# Side-chain changes in a minibinder against ribonuclease VapC

The starting design is a 78-residue minibinder that meets bacterial ribonuclease VapC with two helices and a strand.

Target sequence: MRFWDSSAIVPLLVEEESTPRLLELYREDPEVVVSWTTRVECASALARAERDGLGSAAELAAAFRRLDLVTDRWFEVEPTDEQRETARRLLRVHPLRAADALQLAAAVIASERRPTTLALVTLDERLALAAAREGFEVLDVGASVS

Starting binder sequence: MDREEFESIFDWVRALFSPPPLRERPPIRFVDRNGRRVLSDEEFNRLLDEAWERYDDRSSYMEILDIQLEVVEEALNQ

The predicted pose of the binder on its target:
């Protein structure tokens, strides 16, 4: 079981330099755990790419179809008071945006508050650093952390 | 791309359509919106060969994935 933040899911939907590495990580352990917010965050990234003209209408429709396939069969950390309060604590000790703090809080909950037992997959540099400081095994996603 | 690399991409597609080990506990919930039927290893191997026959050497990763997803989705819709 591995925790994936939204930045790590997007290369499964749209070709990026990191796509081959993230496909490999998914294949190695397909028990994907995400925050309940991740489906919306990924849809937001695709919608932004569409508004920015980054691909044909057909290519973006295919990306949204891939999003449905990935998000229709994964594990979600449900929204709880515990996740919200954990995120508030994390914001006091790590330089994170609110969305990233919610992602990391979901990972803490998924680990049953034992981060050393859970691998975490992210392309976000700030989230990767905060996760490492919390004790997560942050998997190597190649050269493009920043 | 050679056949071995093409197969490594298809392993991702296979994993996407295979039942994961279930380890559901609150507040962690498994989401399965489609209840797709399970394909056997023999069926996946046949679909890999079919996808390979459709493959164009100039295809991007996403185009290869789309070919591989298409053969699997067609089989599930039969």
């Amino acid at each position: 079981m591995r925790f994936w933040d939204s930045s790590a899911i997007v290369p499964l939907l749209v070709e990026e330099e990191s796509t081959p590495r993230l496909l490999e990580l998914y294949r190695e352990d397909p028990e994907v755990v995400v925050s309940w917010t991740t489906r919306v965050e990924c849809a937001s990234a695709l919608a932004r790419a569409e508004r920015d003209g980054l691909g044909s209408a057909a290519e973006l429709a295919a990306a949204f179809r891939r999003l449905d396939l990935v998000t229709d069969r994964w594990f979600e950390v449900e929204p709880t008071d515990e996740q919200r309060e954990t995120a508030r604590r994390l914001l006091r000790v790590h330089p994170l945006r609110a969305a990233d703090a919610l992602q990391l809080a979901a990972a803490v909950i998924a680990s049953e508050r034992r981060p050393t037992t859970l691998a975490l997959v992210t392309l976000d540099e700030r989230l990767a650093l905060a996760a490492a400081r919390e004790g997560f095994e942050v998997l190597d996603v190649g050269a493009s952390v920043s | 791309m050679d056949r071995e690399e093409f197969e490594s991409i298809f392993d991702w597609v296979r994993a996407l359509f295979s039942p994961p080990p279930l380890r559901e506990r609150p507040p962690i919930r498994f989401v399965d919106r489609n209840g797709r039927r399970v394909l056997s290893d023999e069926e996946f191997n046949r679909l890999l060969d079919e996808a390979w026959e459709r493959y164009d050497d100039r295809s991007s990763y996403m185009e290869i994935l789309d070919i591989q997803l298409e053969v699997v989705e067609e089989a599930l819709n039969q």

The binder's first helix lies against target L12, L23, Y26, L69 and V70. Its strand, around residues 28–32, pairs with the target strand carrying W74 and E76, while its third helix covers target E15, R65 and R66. All structures and binding effects described here are computed rather than measured. Each step is compared with the parent, the best design up to that point.

## Step 1: W12→Y

Predicted affinity increases greatly with W12→Y, which is carried forward. The tryptophan in the first helix touches target L12, L23, Y26 and V70, whereas tyrosine retains only L23 and Y26. Binder S8 and A15 gain contacts with target R27, so the smaller ring may let the helix seat more comfortably.

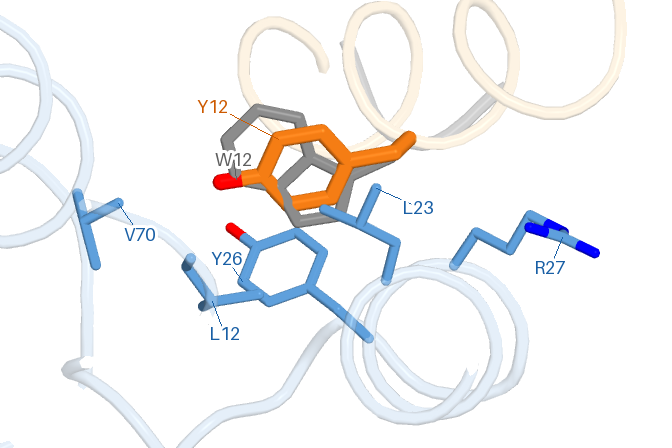
W12→Y beside target L12, L23, Y26, R27 and V70, with the old side chain gray, the new one orange and target residues blue. Dashes in these pictures mark polar contacts in a single prediction; the discussion ignores those that don't recur across predictions.

## Step 2: D2→T + F30→Y

The variant D2→T + F30→Y ranks higher and becomes the parent. Binder position 2 has no lasting target contact in either form. On the strand, Y30 lies against target R73, W74 and F75 just as phenylalanine does. Its hydroxyl may suit this partly polar surface, but the contacts do not show which change helps.

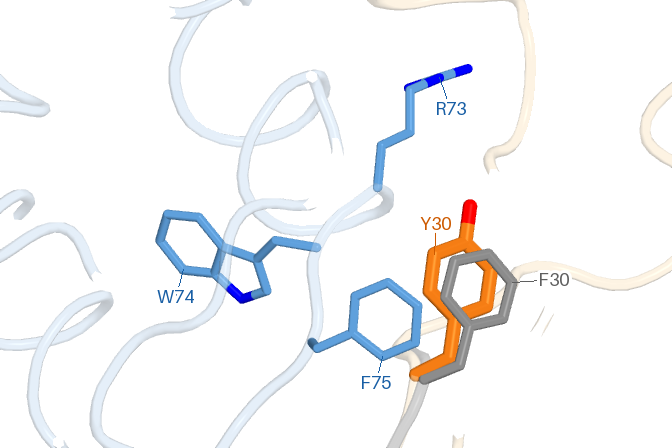
F30→Y with target R73, W74 and F75.

## Step 3: Y61→I + E70→D

With Y61→I + E70→D, the design is superior by the score, and both changes are kept. In the third helix, I61 still touches target E15 and P20 but gives up T19 and L23, while neighboring M62 reaches target L12. D70 forms a salt bridge with target R65 that the glutamate lacks, and binder E73 also pairs with that arginine. Either better helix packing or charge pairing could contribute.

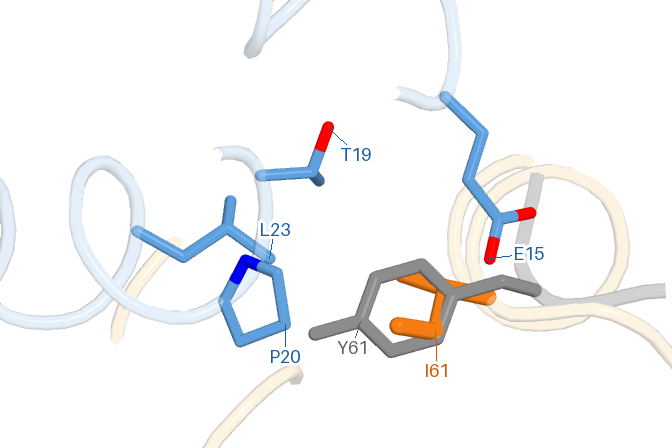
Y61→I with target E15, T19, P20 and L23.

## Step 4: R29→Y + L69→Y

R29→Y + L69→Y leaves predicted affinity essentially unchanged, so the parent stays. Binder Y29 preserves the backbone pairing with target E76 but loses the salt bridge to it. Binder Y69 adds contact with target R66 to that with target L69. The effects may be small or may cancel.

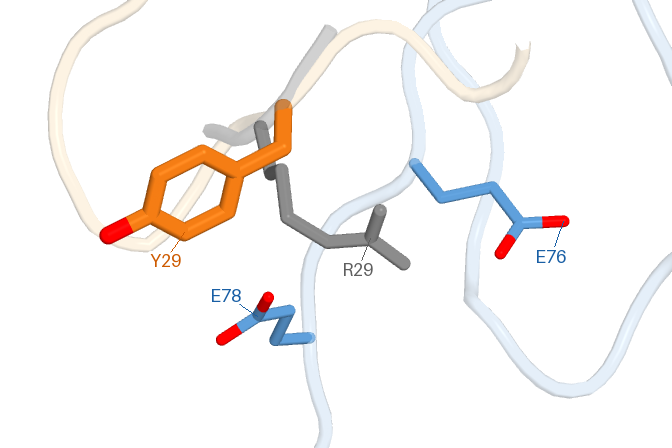
R29→Y with target E76 and E78.

## Step 5: R25→I

R25→I ranks lower and is discarded. In the parent, this loop arginine forms a salt bridge with target E31, while isoleucine finds no stable partner. A long, positive side chain seems better suited to this acidic surface.

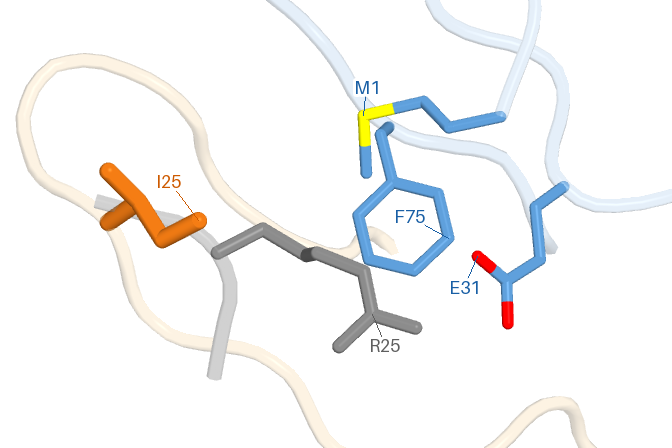
R25→I with target M1, E31 and F75.

## Step 6: F17→R + P19→E

Predicted affinity decreases with F17→R + P19→E, and neither is kept. Binder F17, at the end of the first helix, rests on target L69 and hydrogen-bonds to R73 through its backbone. Arginine loses that bond and only grazes the leucine. Binder position 19 remains marginal to the interface, making lost hydrophobic packing a plausible cause, though removing a proline could also loosen the loop.

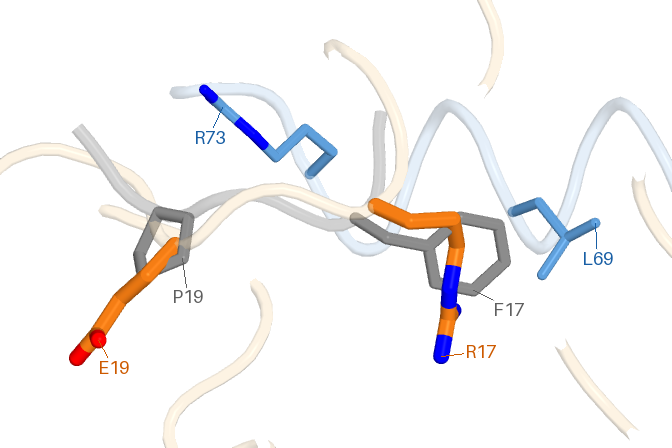
F17→R + P19→E with target L69 and R73.

## Step 7: Y12→L + Y30→W

The pair Y12→L + Y30→W is far inferior by the score and is dropped. Leucine at binder position 12 keeps only target Y26, losing target L12 and L23. Binder W30 remains on target R73 and F75 and also touches W74. Leucine may underfill a site that suits tyrosine, although the bulkier strand residue could share the blame.

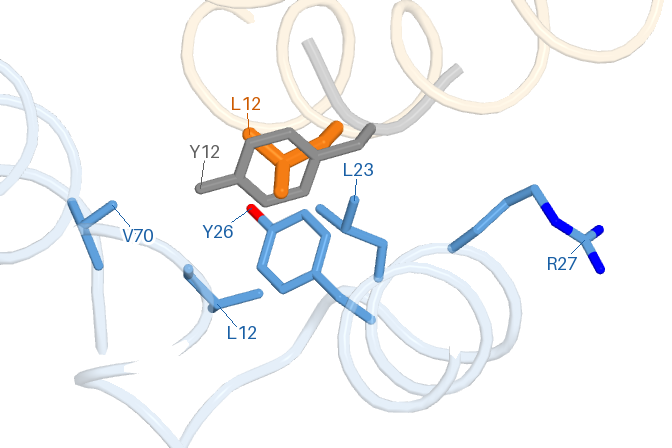
Y12→L with target L12, L23, Y26, R27 and V70.

## Step 8: S8→R

S8→R ranks level with the parent and is not adopted. Serine and arginine alike only brush target R27 from the first helix, consistent with a tolerant position at the rim.

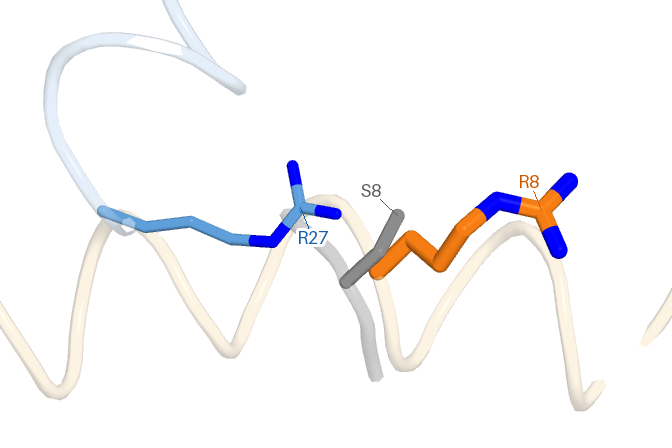
S8→R with target R27.

## Step 9: P19→Y + L65→V

For P19→Y + L65→V, predicted affinity decreases sharply, and the parent stands. Binder Y19, like the proline, scarcely meets target R73. In the third helix, V65 loses the contact that leucine makes with target R66. The binder also shifts, with F17 leaving target L69 and binder P20 leaving target F75. A shortened helix side chain or an altered loop could cause this movement.

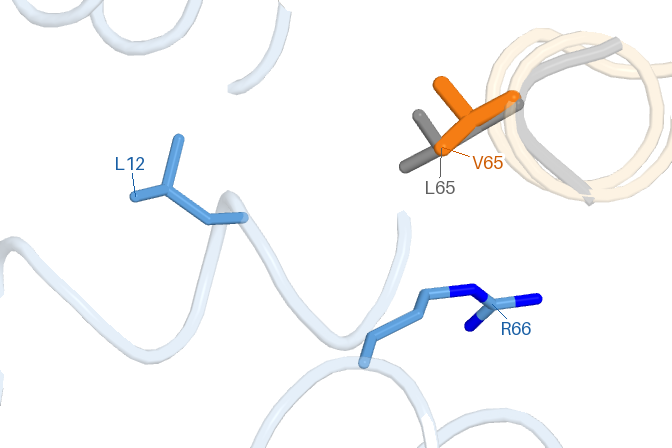
L65→V with target L12 and R66.

## Step 10: I61→Y

Restoring tyrosine through I61→Y ranks lower, so isoleucine stays. The ring regains target T19 and L23, but binder M62 loses target L12. This isolated reversal supports a role for I61 in step 3, perhaps because a compact side chain lets its neighbor settle against the target.

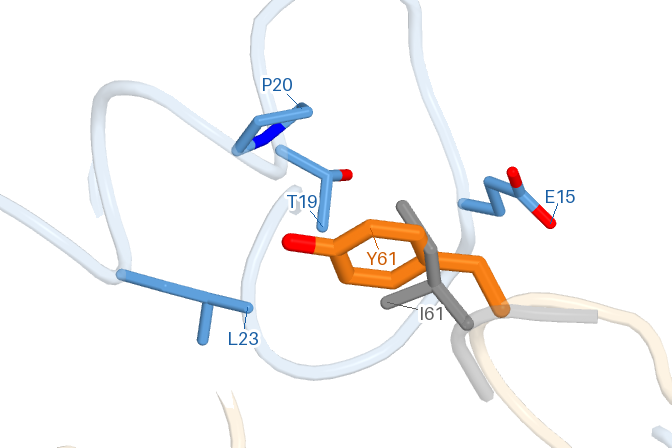
I61→Y with target E15, T19, P20 and L23.

## Step 11: I28→L + L69→W

I28→L + L69→W is inferior by the score and is set aside. Binder L28 keeps target V33, F75 and A110 and adds M1 and V77. Binder W69 adds target R66, as tyrosine does in step 4. These broader contacts do not explain the loss, though isoleucine's branched shape generally suits strands better than leucine's.

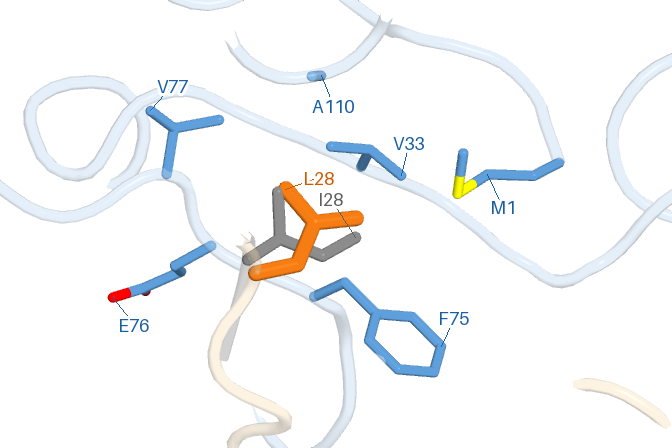
I28→L with target M1, V33, F75, E76, V77 and A110.

## Step 12: P20→K + D32→N

Predicted affinity holds steady with P20→K + D32→N, and the parent is retained. Binder K20 trades the proline's packing against target E31 and F75 for contact with R73 and a salt bridge to D72. Binder N32 gives up the salt bridge to target R73 and hydrogen-bonds to D72. One set of polar interactions appears to substitute for another.

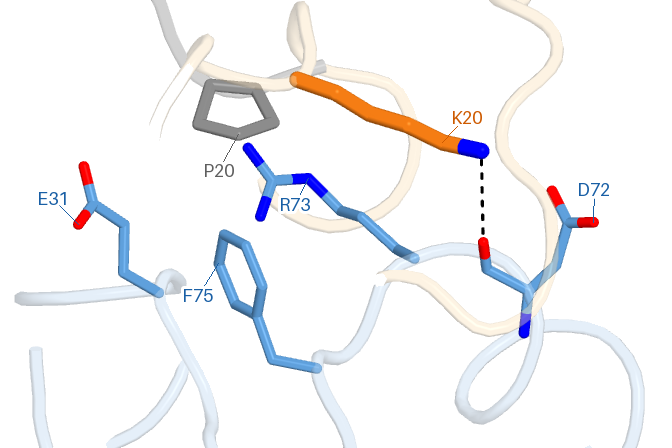
P20→K with target E31, D72, R73 and F75.

## Step 13: S8→R + P21→K + L22→S + E24→A

The combination S8→R + P21→K + L22→S + E24→A ranks higher, and all four changes enter the parent. In the binder loop, where P21 and L22 hardly reach the target, K21 and S22 form backbone hydrogen bonds to target E31, and the serine side chain adds another. Binder A24 now touches target F75. Binder R8 lies against target R27 and bonds to it through the backbone, despite their like charges. Since S8→R alone is neutral, the loop is the likelier source of the gain.

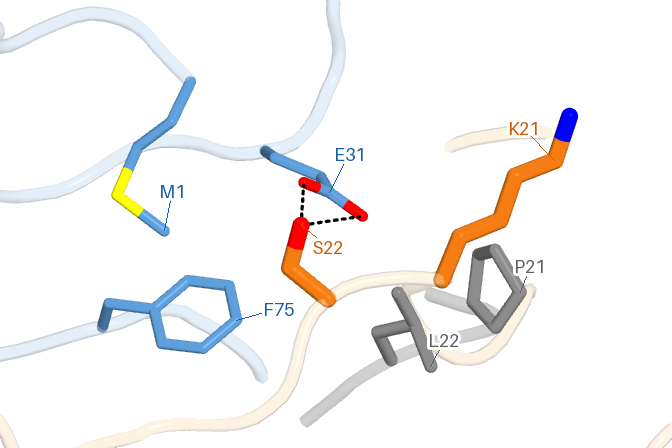
L22→S + P21→K with target M1, E31 and F75.

## Step 14: P19→Q + R29→H

P19→Q + R29→H decreases predicted affinity and is not kept. Binder Q19 has no lasting target contact. H29 maintains strand pairing but loses the salt bridge to target E76. Step 4 loses that bridge without a net penalty, whereas every variant replacing binder P19 ranks lower. The proline may therefore shape the loop, although it is never changed alone.

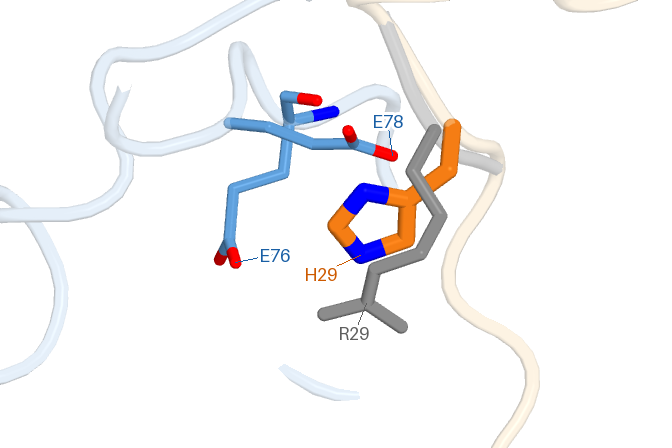
R29→H with target E76 and E78.

## Step 15: L16→Y + V31→T

By the score, L16→Y + V31→T is far inferior, and the parent remains. Binder Y16 loses target V70 and reaches L69 and R73, while neighboring F17 loses target L69. On the strand, T31 adds hydrogen bonds to the target backbone from T71 to W74 but stops packing against E76. Burying polar groups in place of aliphatic ones may cost more than the new bonds return.

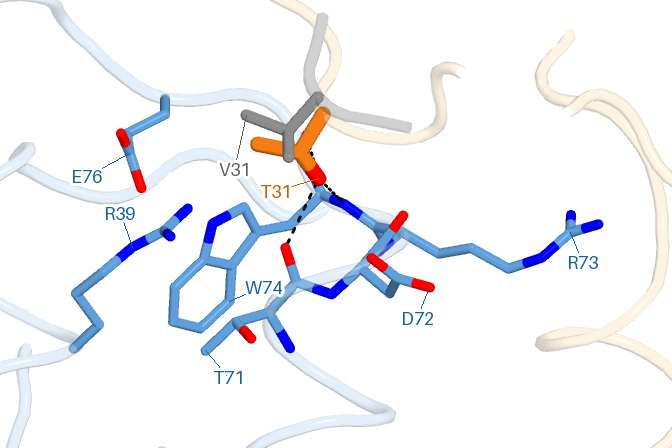
V31→T with target R39, T71, D72, R73, W74 and E76.

## Step 16: A24→E

Reverting through A24→E makes no appreciable difference to the ranking, and alanine stays. Glutamate weakens the loop's contact with target F75, so that contact seems dispensable. This points further toward binder K21 and S22 in step 13, without separating them.

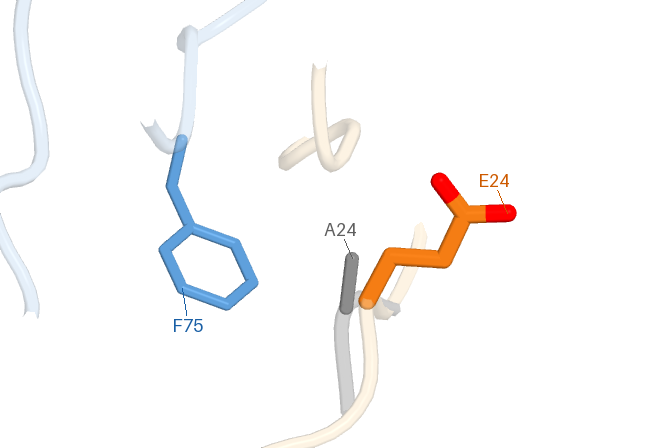
A24→E with target F75.

## Step 17: D11→G

D11→G is on a par with the parent by the score and is not taken up. Binder D11 rests against target R27, which glycine only skims. That contact apparently contributes little, even though the residues carry opposite charges.

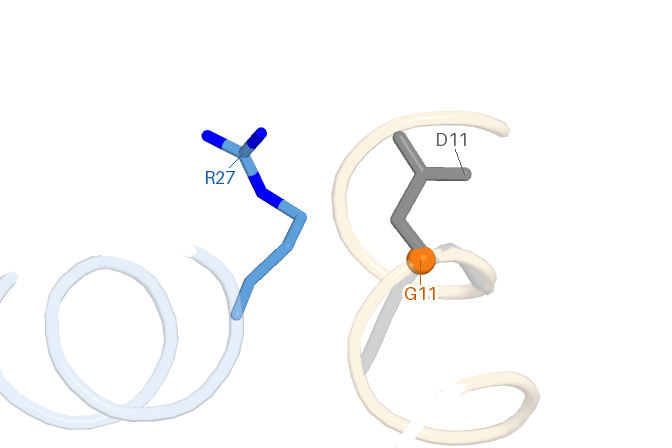
D11→G with target R27.

## Step 18: D32→E + S60→H

D32→E + S60→H ranks far lower and is rejected. In the parent, binder D32 forms a salt bridge with target R73, and S60 sits just within reach of target E15. The variant cannot be placed reliably on the target, so its contacts are unknown and neither change can be singled out.

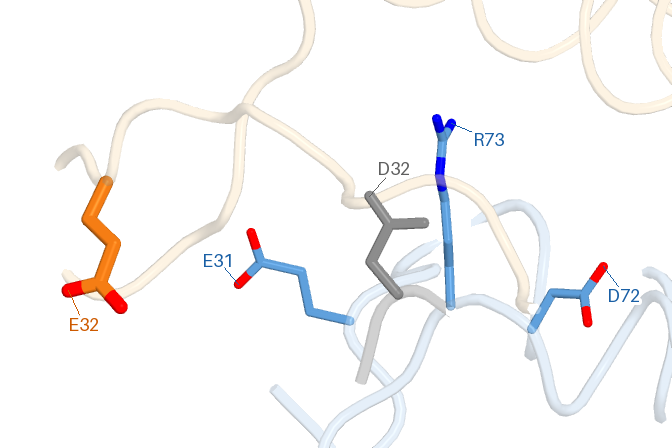
D32→E with target E31, D72 and R73, the variant being overlaid on the parent's pose.

## Step 19: M62→N

With M62→N, predicted affinity decreases, and methionine is retained. From the third helix, M62 spreads across target L12, L13, V14, E15 and R66. Asparagine forms a backbone hydrogen bond to E15 but packs only against E15 and R66. It is probably too short and polar to cover the hydrophobic patch.

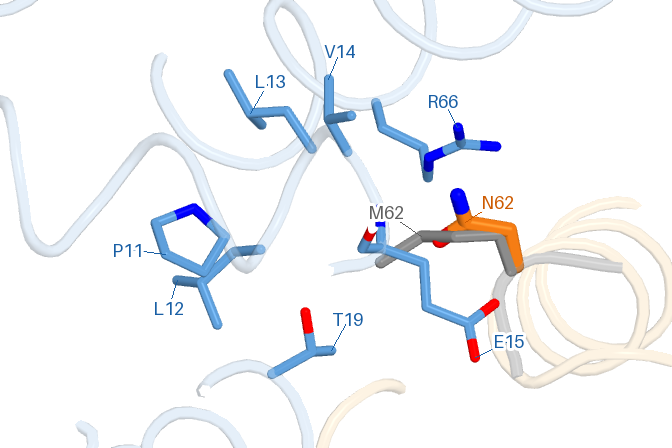
M62→N with target P11, L12, L13, V14, E15, T19 and R66.

## Final design

The best design comes from step 13 and ranks far above the start, with a confidently predicted interface. It carries D2→T + S8→R + W12→Y + P21→K + L22→S + E24→A + F30→Y + Y61→I + E70→D.

Final binder sequence: MTREEFERIFDYVRALFSPPKSRARPPIRYVDRNGRRVLSDEEFNRLLDEAWERYDDRSSIMEILDIQLDVVEEALNQ

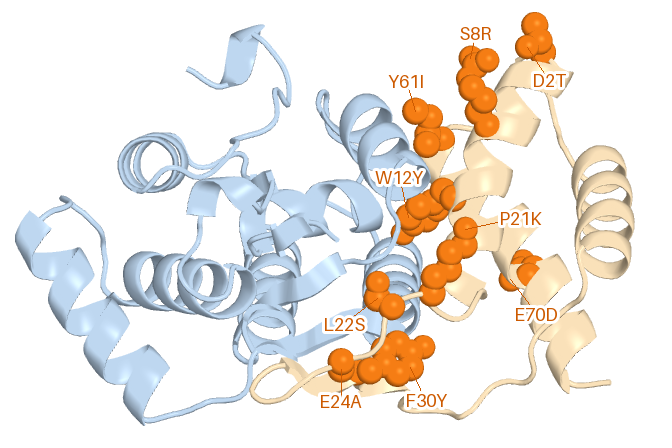
The final complex, with the target pale blue, the binder pale orange and side chains that differ from the start as orange spheres.

## What the predictions favor against VapC

The predictions favor well-sized hydrophobic side chains on the target's helical face. Single changes support tyrosine over tryptophan at binder position 12, against target L23 and Y26; isoleucine over tyrosine at 61, beside target E15 and P20; and methionine over asparagine at 62, across target L12–V14. Paired changes suggest, less firmly, keeping binder L16, F17, P19 and L65.

Along the target's W74–E76 strand, the favored binder maintains backbone pairing, with I28, Y30 and V31 supplying packing. Around it, the preferred chemistry is polar: binder R25 near target E31 or E112, a loop at 21–22 that hydrogen-bonds to target E31, and acidic residues at 70 and 73 facing target R65. Of these, only R25 is tested alone. Binder positions 8, 11 and 24 tolerate the substitutions tried.

The predictions argue against shortening the hydrophobic anchors, making them polar or removing the charge at binder position 25. They also discourage adding bulk or hydrogen bonds merely to gain contacts, since several variants that touch more of the target rank lower.